# Reading side chains at the interface of a nanobody and a RelE/ParE family toxin

The surface covered by this nanobody consisted of helices and an adjoining strand near the N-terminus of its target, a type II toxin-antitoxin system RelE/ParE family toxin from Xanthobacter. Every structure and binding outcome described here was computed rather than measured.

Target sequence: MSFRLRATARRNIETIDAYLRAESPAAAVRTASRFLSTFERLSLFPYSGEPSSRPGVRVTAVPGTRYIVTYRVLPTRDVEVIAVIHSAQNRKT

Starting nanobody: QVQLVESGGALVQPGGSLRLSCAASGFLVIFMDMRWYRQAPGKEREWVAGMKPGRRGPSYEDSVKGRFTISRDDARNTVYLQMNSLKPEDTAVYYCNVEDDDDYWGQGTQVTVSS

Predicted complex (target, then binder):
Amino acid sequence: MSFRLRATARRNIETIDAYLRAESPAAAVRTASRFLSTFERLSLFPYSGEPSSRPGVRVTAVPGTRYIVTYRVLPTRDVEVIAVIHSAQNRKT
Amino acid sequence: QVQLVESGGALVQPGGSLRLSCAASGFLVIFMDMRWYRQAPGKEREWVAGMKPGRRGPSYEDSVKGRFTISRDDARNTVYLQMNSLKPEDTAVYYCNVEDDDDYWGQGTQVTVSS
């Protein structure tokens, strides 16, 4: 089992990384490491996140940050990371 | 825009060493399956080395094991291929690759191993 990033998630992460590097390169490195650790945990425990209002889409917090991950479990049991967003942006719109 | 830019190719003598670089933009290399390929004149492009995201170790084509090392500098968003004990049969254009929804390739960098 492994993970992959959807294009939206990849862009989310790049934007977050650029924002954090402008403030603190060390914070950017730590945050990227926390994202990776979360994706690796999802690879081992694909159903550990909670179901969302969207069918087949699950959510989990990234420990030590204010970010959440939305993802789905593919038929192969691999994880597709759909988005990485700040918890303040996790509102139905 | 995903972009991959290889550099570091040169002419070297057999037994020499080179370090190739692949600078990436449009994504962070730490999260992606990063690969090196090579293409010798008149031959098909062949996989050389790969590095999957996370703590999984790198992988290598049999003929380069023990001589080549793939590595990643996450702060510079760059992947490297350290090539030691170079042989004439290592002569090729070397390409960096990432697979996302599409395959993305760099322009390639020429490595020539010749007396």
């Amino acid at each position: 089992m492994s993970f992959r990033l959807r294009a939206t998630a990849r862009r989310n992460i790049e934007t977050i990384d650029a924002y954090l590097r402008a403030e603190s390169p060390a914070a950017a490195v730590r945050t990227a490491s926390r994202f990776l650790s979360t994706f690796e945990r999802l690879s081992l425990f694909p159903y550990s996140g909670e179901p969302s209002s969207r069918p087949g889409v699950r959510v989990t917090a990234v420990p030590g940050t204010r970010y959440i991950v939305t993802y789905r479990v593919l038929p192969t049991r691999d994880v597709e990371v759909i988005a990485v967003i700040h918890s303040a942006q996790n509102r139905k719109t | 825009q995903v972009q991959l830019v290889e550099s570091g190719g040169a002419l070297v003598q057999p037994g020499g060493s080179l370090r190739l670089s692949c600078a990436a933009s449009g994504f962070l290399v730490i999260f992606m399956d990063m690969r090196w390929y090579r293409q010798a004149p008149g031959k098909e492009r062949e996989w050389v080395a790969g590095m999957k995201p996370g703590r999984r170790g790198p992988s290598y084509e049999d003929s380069v094991k023990g001589r080549f090392t793939i590595s990643r500098d996450d702060a510079r968003n760059t992947v490297y291929l350290q090539m030691n004990s170079l042989k004439p049969e290592d002569t090729a254009v070397y390409y960096c690759n990432v697979e996302d929804d599409d395959d993305y390739w760099g322009q390639g960098t020429q490595v020539t191993v010749s007396s």

Residues were numbered sequentially along each chain, not by an antibody scheme. At the start, the binder's CDR1 loop laid Leu28, Ile30 and Phe31 against a largely hydrophobic patch. CDR2 reached target Phe3 and Glu40, while Asp100 and Asp101 in CDR3 formed salt bridges with target Arg10 and Arg4, respectively.

Each mutant was built from, and compared with, the reference: the best design up to that point, initially the starting nanobody. All substitutions were in the binder.

## 1. p.Pro58Thr

With p.Pro58Thr, predicted binding stayed about where it was. Neither proline nor threonine at this CDR2 position made steady contact with the target. A backbone hydrogen bond between binder Arg55 and target Glu40 disappeared, at no evident cost. The reference was kept.

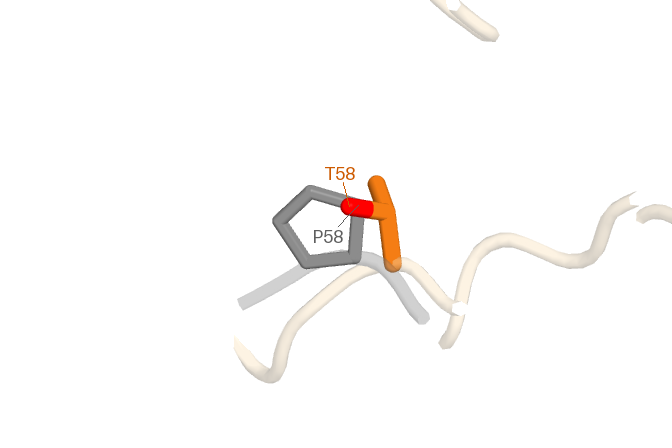
The p.Pro58Thr site, with the old side chain gray, the new one orange and no target residue (blue in other close-ups) near enough to draw. Here and below, any dashes link polar atoms that lie close in one sampled model; some don't hold up in repeat predictions, and the text doesn't count them.

## 2. p.Gly26Asn and p.Asp100Asn

In the mutant carrying p.Gly26Asn and p.Asp100Asn, modelled binding was about as strong as in the reference. Gly26 in CDR1 had hydrogen-bonded to target Glu14 through its backbone, whereas asparagine only grazed it. Neutral Asn100 rested against target Arg10 without the old salt bridge, but binder Asp101 took up that pairing, perhaps compensating. Neither substitution was retained.

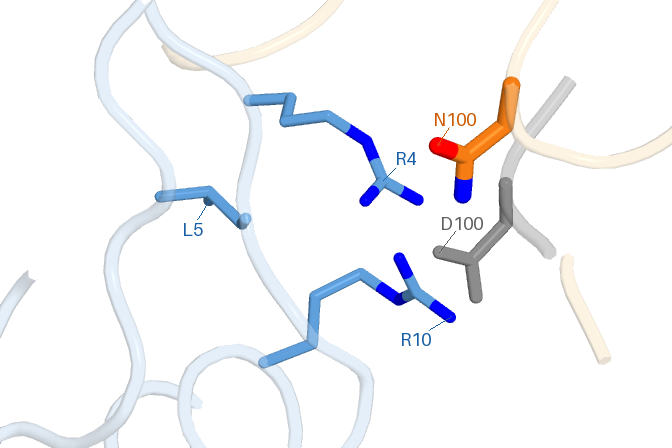
The p.Asp100Asn substitution beside target Arg4, Leu5 and Arg10.

## 3. p.Phe27Ser, p.Asp100Asn and p.Asp101Asn

Combining p.Phe27Ser, p.Asp100Asn and p.Asp101Asn gave a binder predicted to be about as effective as the reference. In CDR1, Phe27 had only brushed target Arg10 and Glu14. Serine hydrogen-bonded to Glu14, while binder Gly26 lost its bond to that residue and Leu28 left target Ile13.

Both CDR3 salt bridges vanished: Asn100 instead packed against and hydrogen-bonded to Arg10, and Asn101 just skimmed Ala7 and Arg10 of the target. New hydrogen bonds may have offset the losses. The reference stood.

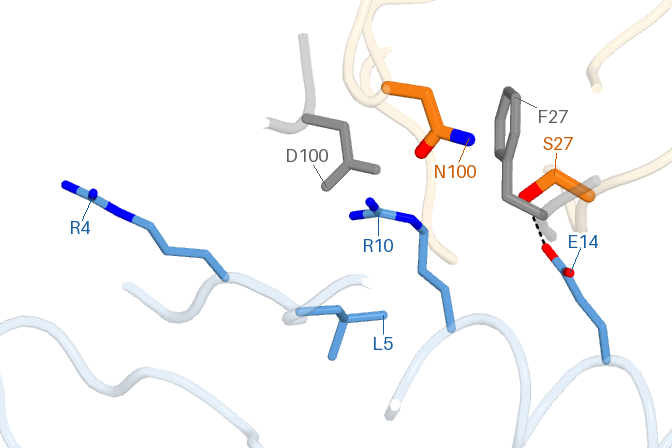
The p.Asp100Asn and p.Phe27Ser substitutions with target Arg4, Leu5, Arg10 and Glu14.

## 4. p.Met32Phe and p.Arg55Gly

Set against the reference, the mutant with p.Met32Phe and p.Arg55Gly was superior in predicted binding. Met32 in CDR1 had made no steady contact, but phenylalanine packed against target Leu5 and Arg10. An aromatic ring can suit both a leucine and the long, flat-ended side chain of an arginine.

In CDR2, Gly55 gave up the backbone hydrogen bond to target Glu40, and binder Arg56 formed a salt bridge there instead. Either change could have helped, and both were carried into the new reference.

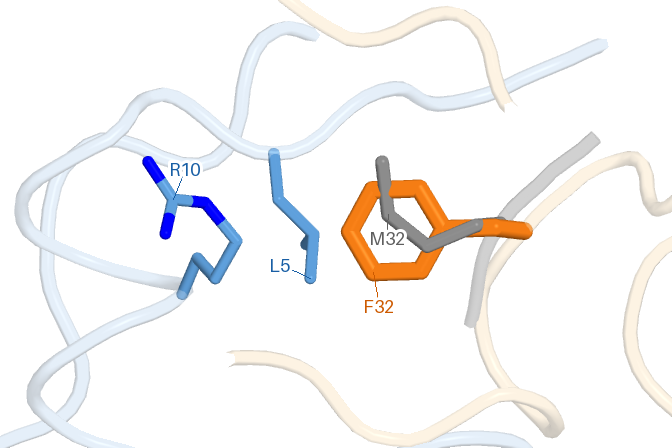
The p.Met32Phe substitution next to target Leu5 and Arg10.

## 5. p.Asp33Pro and p.Asp101Glu

When it came to p.Asp33Pro with p.Asp101Glu, computed binding got worse. Position 33 in CDR1 had no steady target contact before or after. Asp101 had only lightly touched target Ala7 in this reference, and the longer glutamate made no lasting contact. Such small differences did not explain the decline, and the pair was dropped.

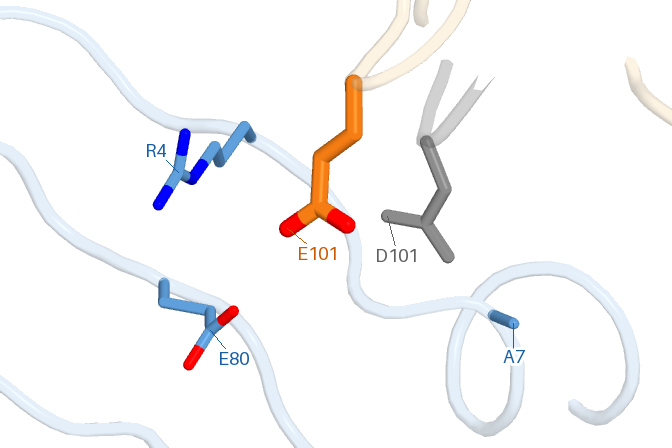
The p.Asp101Glu substitution with target Arg4, Ala7 and Glu80.

## 6. p.Phe31Leu, p.Pro53Lys and p.Gly54Ala

With p.Phe31Leu, p.Pro53Lys and p.Gly54Ala, the interaction was predicted to be weaker than in the reference. Binder Phe31 had nestled among target Leu5, Ile13, Ala32, Phe35, Leu36 and Phe39. The smaller leucine no longer reached Ala32 or Phe35.

In CDR2, Lys53 lay against target Phe3 as proline had, and Ala54 packed against Leu36, which glycine had scarcely touched. Poorer filling of the hydrophobic patch was a plausible cause, though it was not isolated. The mutant was discarded.

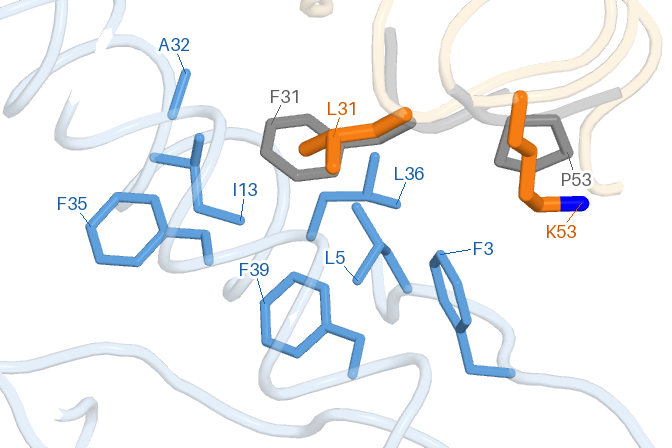
The p.Phe31Leu and p.Pro53Lys substitutions among target Phe3, Leu5, Ile13, Ala32, Phe35, Leu36 and Phe39.

## 7. p.Asp100Thr

On its own, p.Asp100Thr produced a stronger predicted binder. Threonine traded the salt bridge with target Arg10 for packing against it. Neighboring binder Asp101 then paired with Arg10 and settled against target Ala7.

The arginine thus kept an acidic partner while CDR3 gained packing, which may have accounted for the improvement. This mutant became the reference.

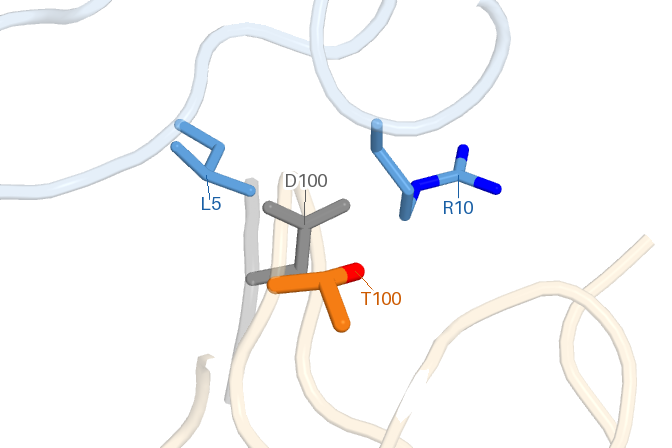
The p.Asp100Thr substitution near target Leu5 and Arg10.

## 8. p.Asp33Pro

Compared with the reference, p.Asp33Pro alone showed inferior modelled binding. Again, neither residue had steady target contact, so contacts offered no explanation. Proline restricts the backbone and lacks an amide hydrogen, and it may have disturbed the strand supporting binder Phe31 and Phe32. That would also fit the decline in mutant 5. Asp33 stayed.

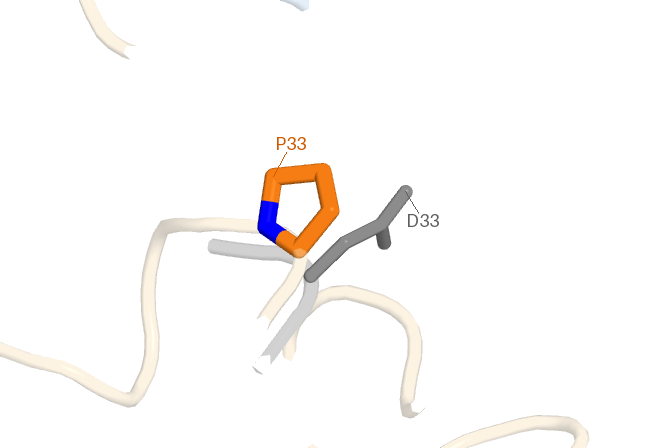
The p.Asp33Pro site, with no target residue close enough to be shown.

## 9. p.Phe32Met

For the reversion p.Phe32Met, predicted binding worsened. Methionine did not keep the ring's packing against target Leu5 and Arg10. Binder Gly26 also lost a backbone hydrogen bond to Arg10, and Asp101 came away from target Ala7.

This single substitution isolated the value of Phe32 in this reference, suggesting that its rigid ring seated the surrounding loops better than a flexible chain did. Phe32 was retained.

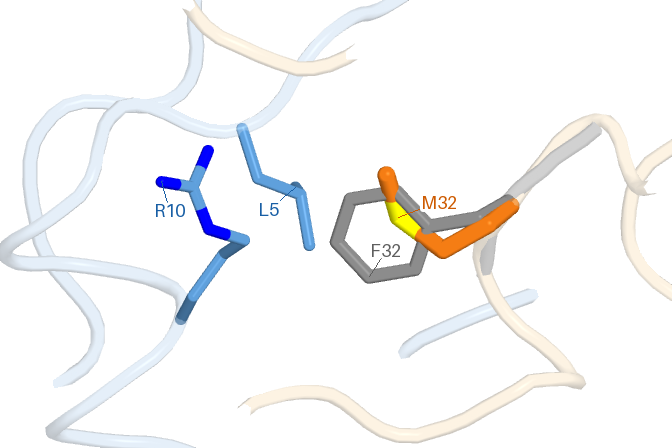
The p.Phe32Met substitution beside target Leu5 and Arg10.

## 10. p.Phe31Lys, p.Phe32Met and p.Thr100Ser

In the mutant with p.Phe31Lys, p.Phe32Met and p.Thr100Ser, computed binding was far weaker than in the reference. No reliable bound arrangement emerged, so new contacts could not be assigned.

The substitutions removed both CDR1 rings at positions 31 and 32, plus a methyl group from the threonine that had lain against target Arg10. Placing charged lysine in the hydrophobic patch was probably costly, but the effects could not be separated. None was kept.

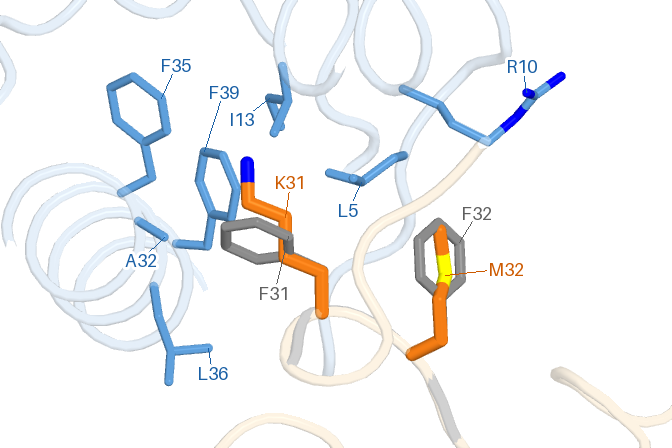
The p.Phe31Lys and p.Phe32Met substitutions laid onto the reference pose, with target Leu5, Arg10, Ile13, Ala32, Phe35, Leu36 and Phe39.

## 11. p.Lys52Ser and p.Asp102Pro

Together, p.Lys52Ser and p.Asp102Pro made a weaker predicted binder. Neither position, in CDR2 and CDR3 respectively, steadily touched the target before or after. Yet binder Thr100 lost its packing against target Arg10, and Asp101 lost both Ala7 and its salt bridge with Arg10. The adjacent proline may have reshaped CDR3, although a role for Ser52 could not be excluded. The reference was unchanged.

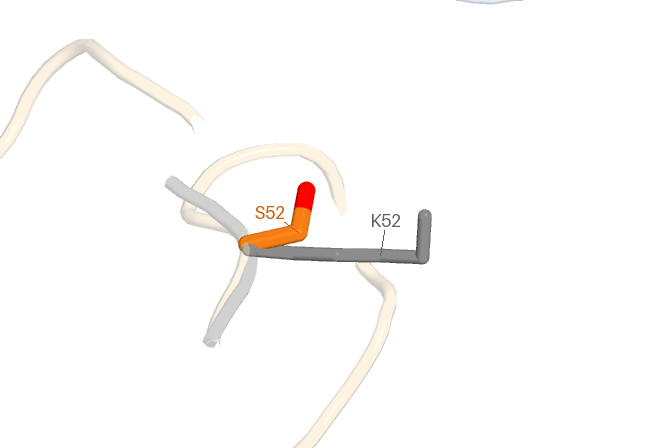
The p.Lys52Ser site, with no target residue within drawing range.

## 12. p.Phe31Pro and p.Asp101Tyr

Weighed against the reference, the mutant with p.Phe31Pro and p.Asp101Tyr was far inferior in predicted binding. Its placement on the target was too uncertain to read contacts from. Proline probably could not fill the space that Phe31 had occupied, and uncharged tyrosine could not reproduce the salt bridge from Asp101 to target Arg10. Both substitutions were set aside.

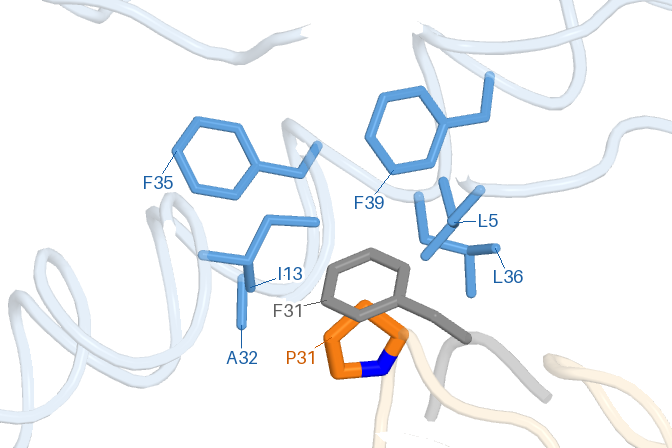
The p.Phe31Pro substitution with target Leu5, Ile13, Ala32, Phe35, Leu36 and Phe39.

## 13. p.Leu28Pro and p.Thr100Asp

With p.Leu28Pro and p.Thr100Asp, modelled binding declined. Pro28 packed against target Ile13 and Asp17, as leucine had, and Asp100 added a salt bridge while still lying against target Arg10.

However, CDR1 contacts shifted. Binder Phe27 gained target Leu5 and Ile13, and Ile30 gained Ala32, but Gly26 lost its backbone hydrogen bonds to Arg10 and Glu14, and Phe32 left Leu5. The new contacts apparently did not repay those losses, and the reference was kept.

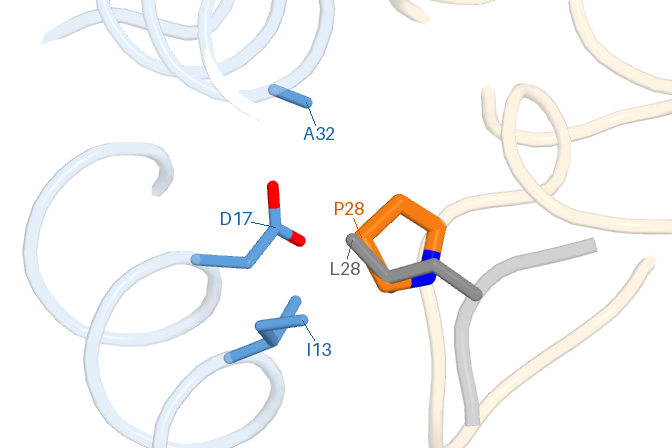
The p.Leu28Pro substitution near target Ile13, Asp17 and Ala32.

## 14. p.Leu28Tyr, p.Phe31Leu and p.Gly54Ala

In the mutant bearing p.Leu28Tyr, p.Phe31Leu and p.Gly54Ala, the interaction was predicted to be much weaker than in the reference, and no dependable complex was obtained. The last two substitutions had appeared in mutant 6, which suffered less. Bulky tyrosine may have fitted poorly where Leu28 met target Ile13 and Asp17, compounding the loss of the Phe31 ring, though the two mutants differed elsewhere too. Nothing was carried forward.

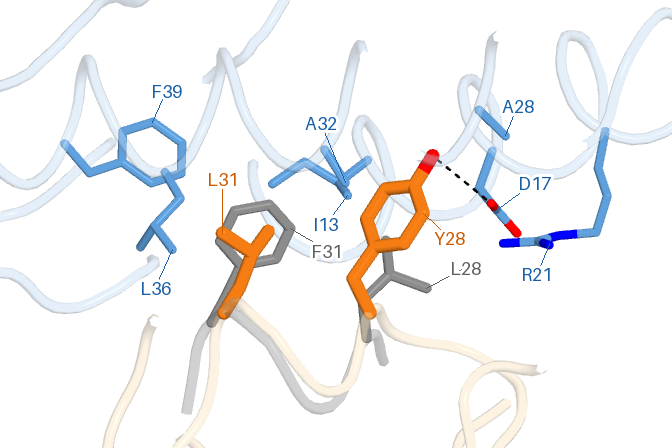
The p.Phe31Leu and p.Leu28Tyr substitutions with target Ile13, Asp17, Arg21, Ala28, Ala32, Leu36 and Phe39.

## 15. p.Phe32Tyr and p.Thr100Asp

Pairing p.Phe32Tyr with p.Thr100Asp yielded a binder expected to be about as effective as the reference. Tyr32 kept target Leu5 but not Arg10, and Asp100 exchanged packing for a salt bridge with Arg10. Binder Asp101 left target Ala7 and gained a salt bridge with Arg4, while Gly26 lost its hydrogen bonds to Arg10 and Glu14.

Added charge pairs may have balanced the losses, so the advantage of Thr100 seemed to depend on its surroundings. The reference stood.

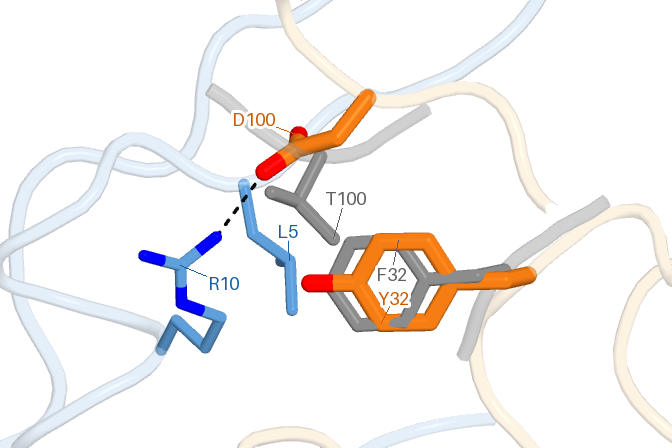
The p.Phe32Tyr and p.Thr100Asp substitutions beside target Leu5 and Arg10.

## 16. p.Gly57Thr, p.Pro58Thr and p.Asp101Glu

Set against the reference, the mutant with p.Gly57Thr, p.Pro58Thr and p.Asp101Glu showed superior predicted binding. Positions 57 and 58 in CDR2 remained without steady target contact. Glu101, like aspartate, packed against target Ala7 and formed a salt bridge with Arg10.

The contacts therefore did not explain the gain. Glutamate's longer reach or a change in CDR2 shape might have contributed. All three substitutions were adopted.

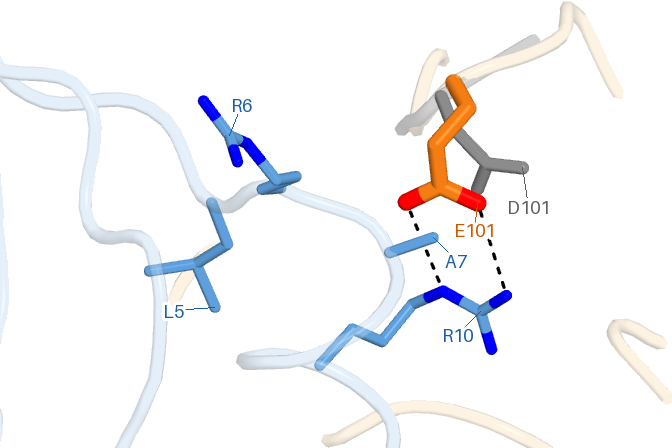
The p.Asp101Glu substitution with target Leu5, Arg6, Ala7 and Arg10.

## The resulting design

Mutant 16 was the best design overall, with a confidently modelled interface and far better predicted binding than the starting nanobody. It carried p.Met32Phe, p.Arg55Gly, p.Gly57Thr, p.Pro58Thr, p.Asp100Thr and p.Asp101Glu.

Final sequence: QVQLVESGGALVQPGGSLRLSCAASGFLVIFFDMRWYRQAPGKEREWVAGMKPGGRTTSYEDSVKGRFTISRDDARNTVYLQMNSLKPEDTAVYYCNVETEDDYWGQGTQVTVSS

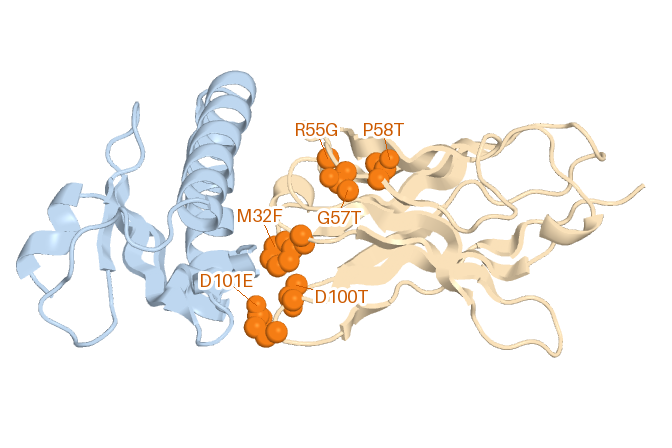
The whole final complex, with the target pale blue, the binder pale orange and side chains that differ from the start as orange spheres.

## What the target wanted from a binder

The predictions favored a hydrophobic CDR1 centered on Phe31, which covered target Leu5, Ile13, Ala32, Phe35, Leu36 and Phe39. Every mutant that replaced it did worse, although each had other substitutions. Binder Leu28 and Ile30 flanked it with aliphatic side chains. Position 32 favored an aromatic ring against target Leu5, with phenylalanine also reaching Arg10.

Around target Arg10, the predictions favored packing from binder Thr100 and an acidic side chain at position 101. At the edges, the best model placed binder Pro53 against target Phe3 and paired Arg56 with Glu40. Backbone hydrogen bonds joined binder Gly26 to target Arg10 and Glu14, and framework Asp74 and Ala75 to target Arg21.

The predictions argued against methionine at binder position 32 and proline at 33. Less directly, they discouraged smaller or charged residues at 31, tyrosine at 28, and proline at 28 or 102. Extra salt bridges did not by themselves ensure better predicted binding; the favored design combined its charge pairs with well-seated hydrophobic side chains.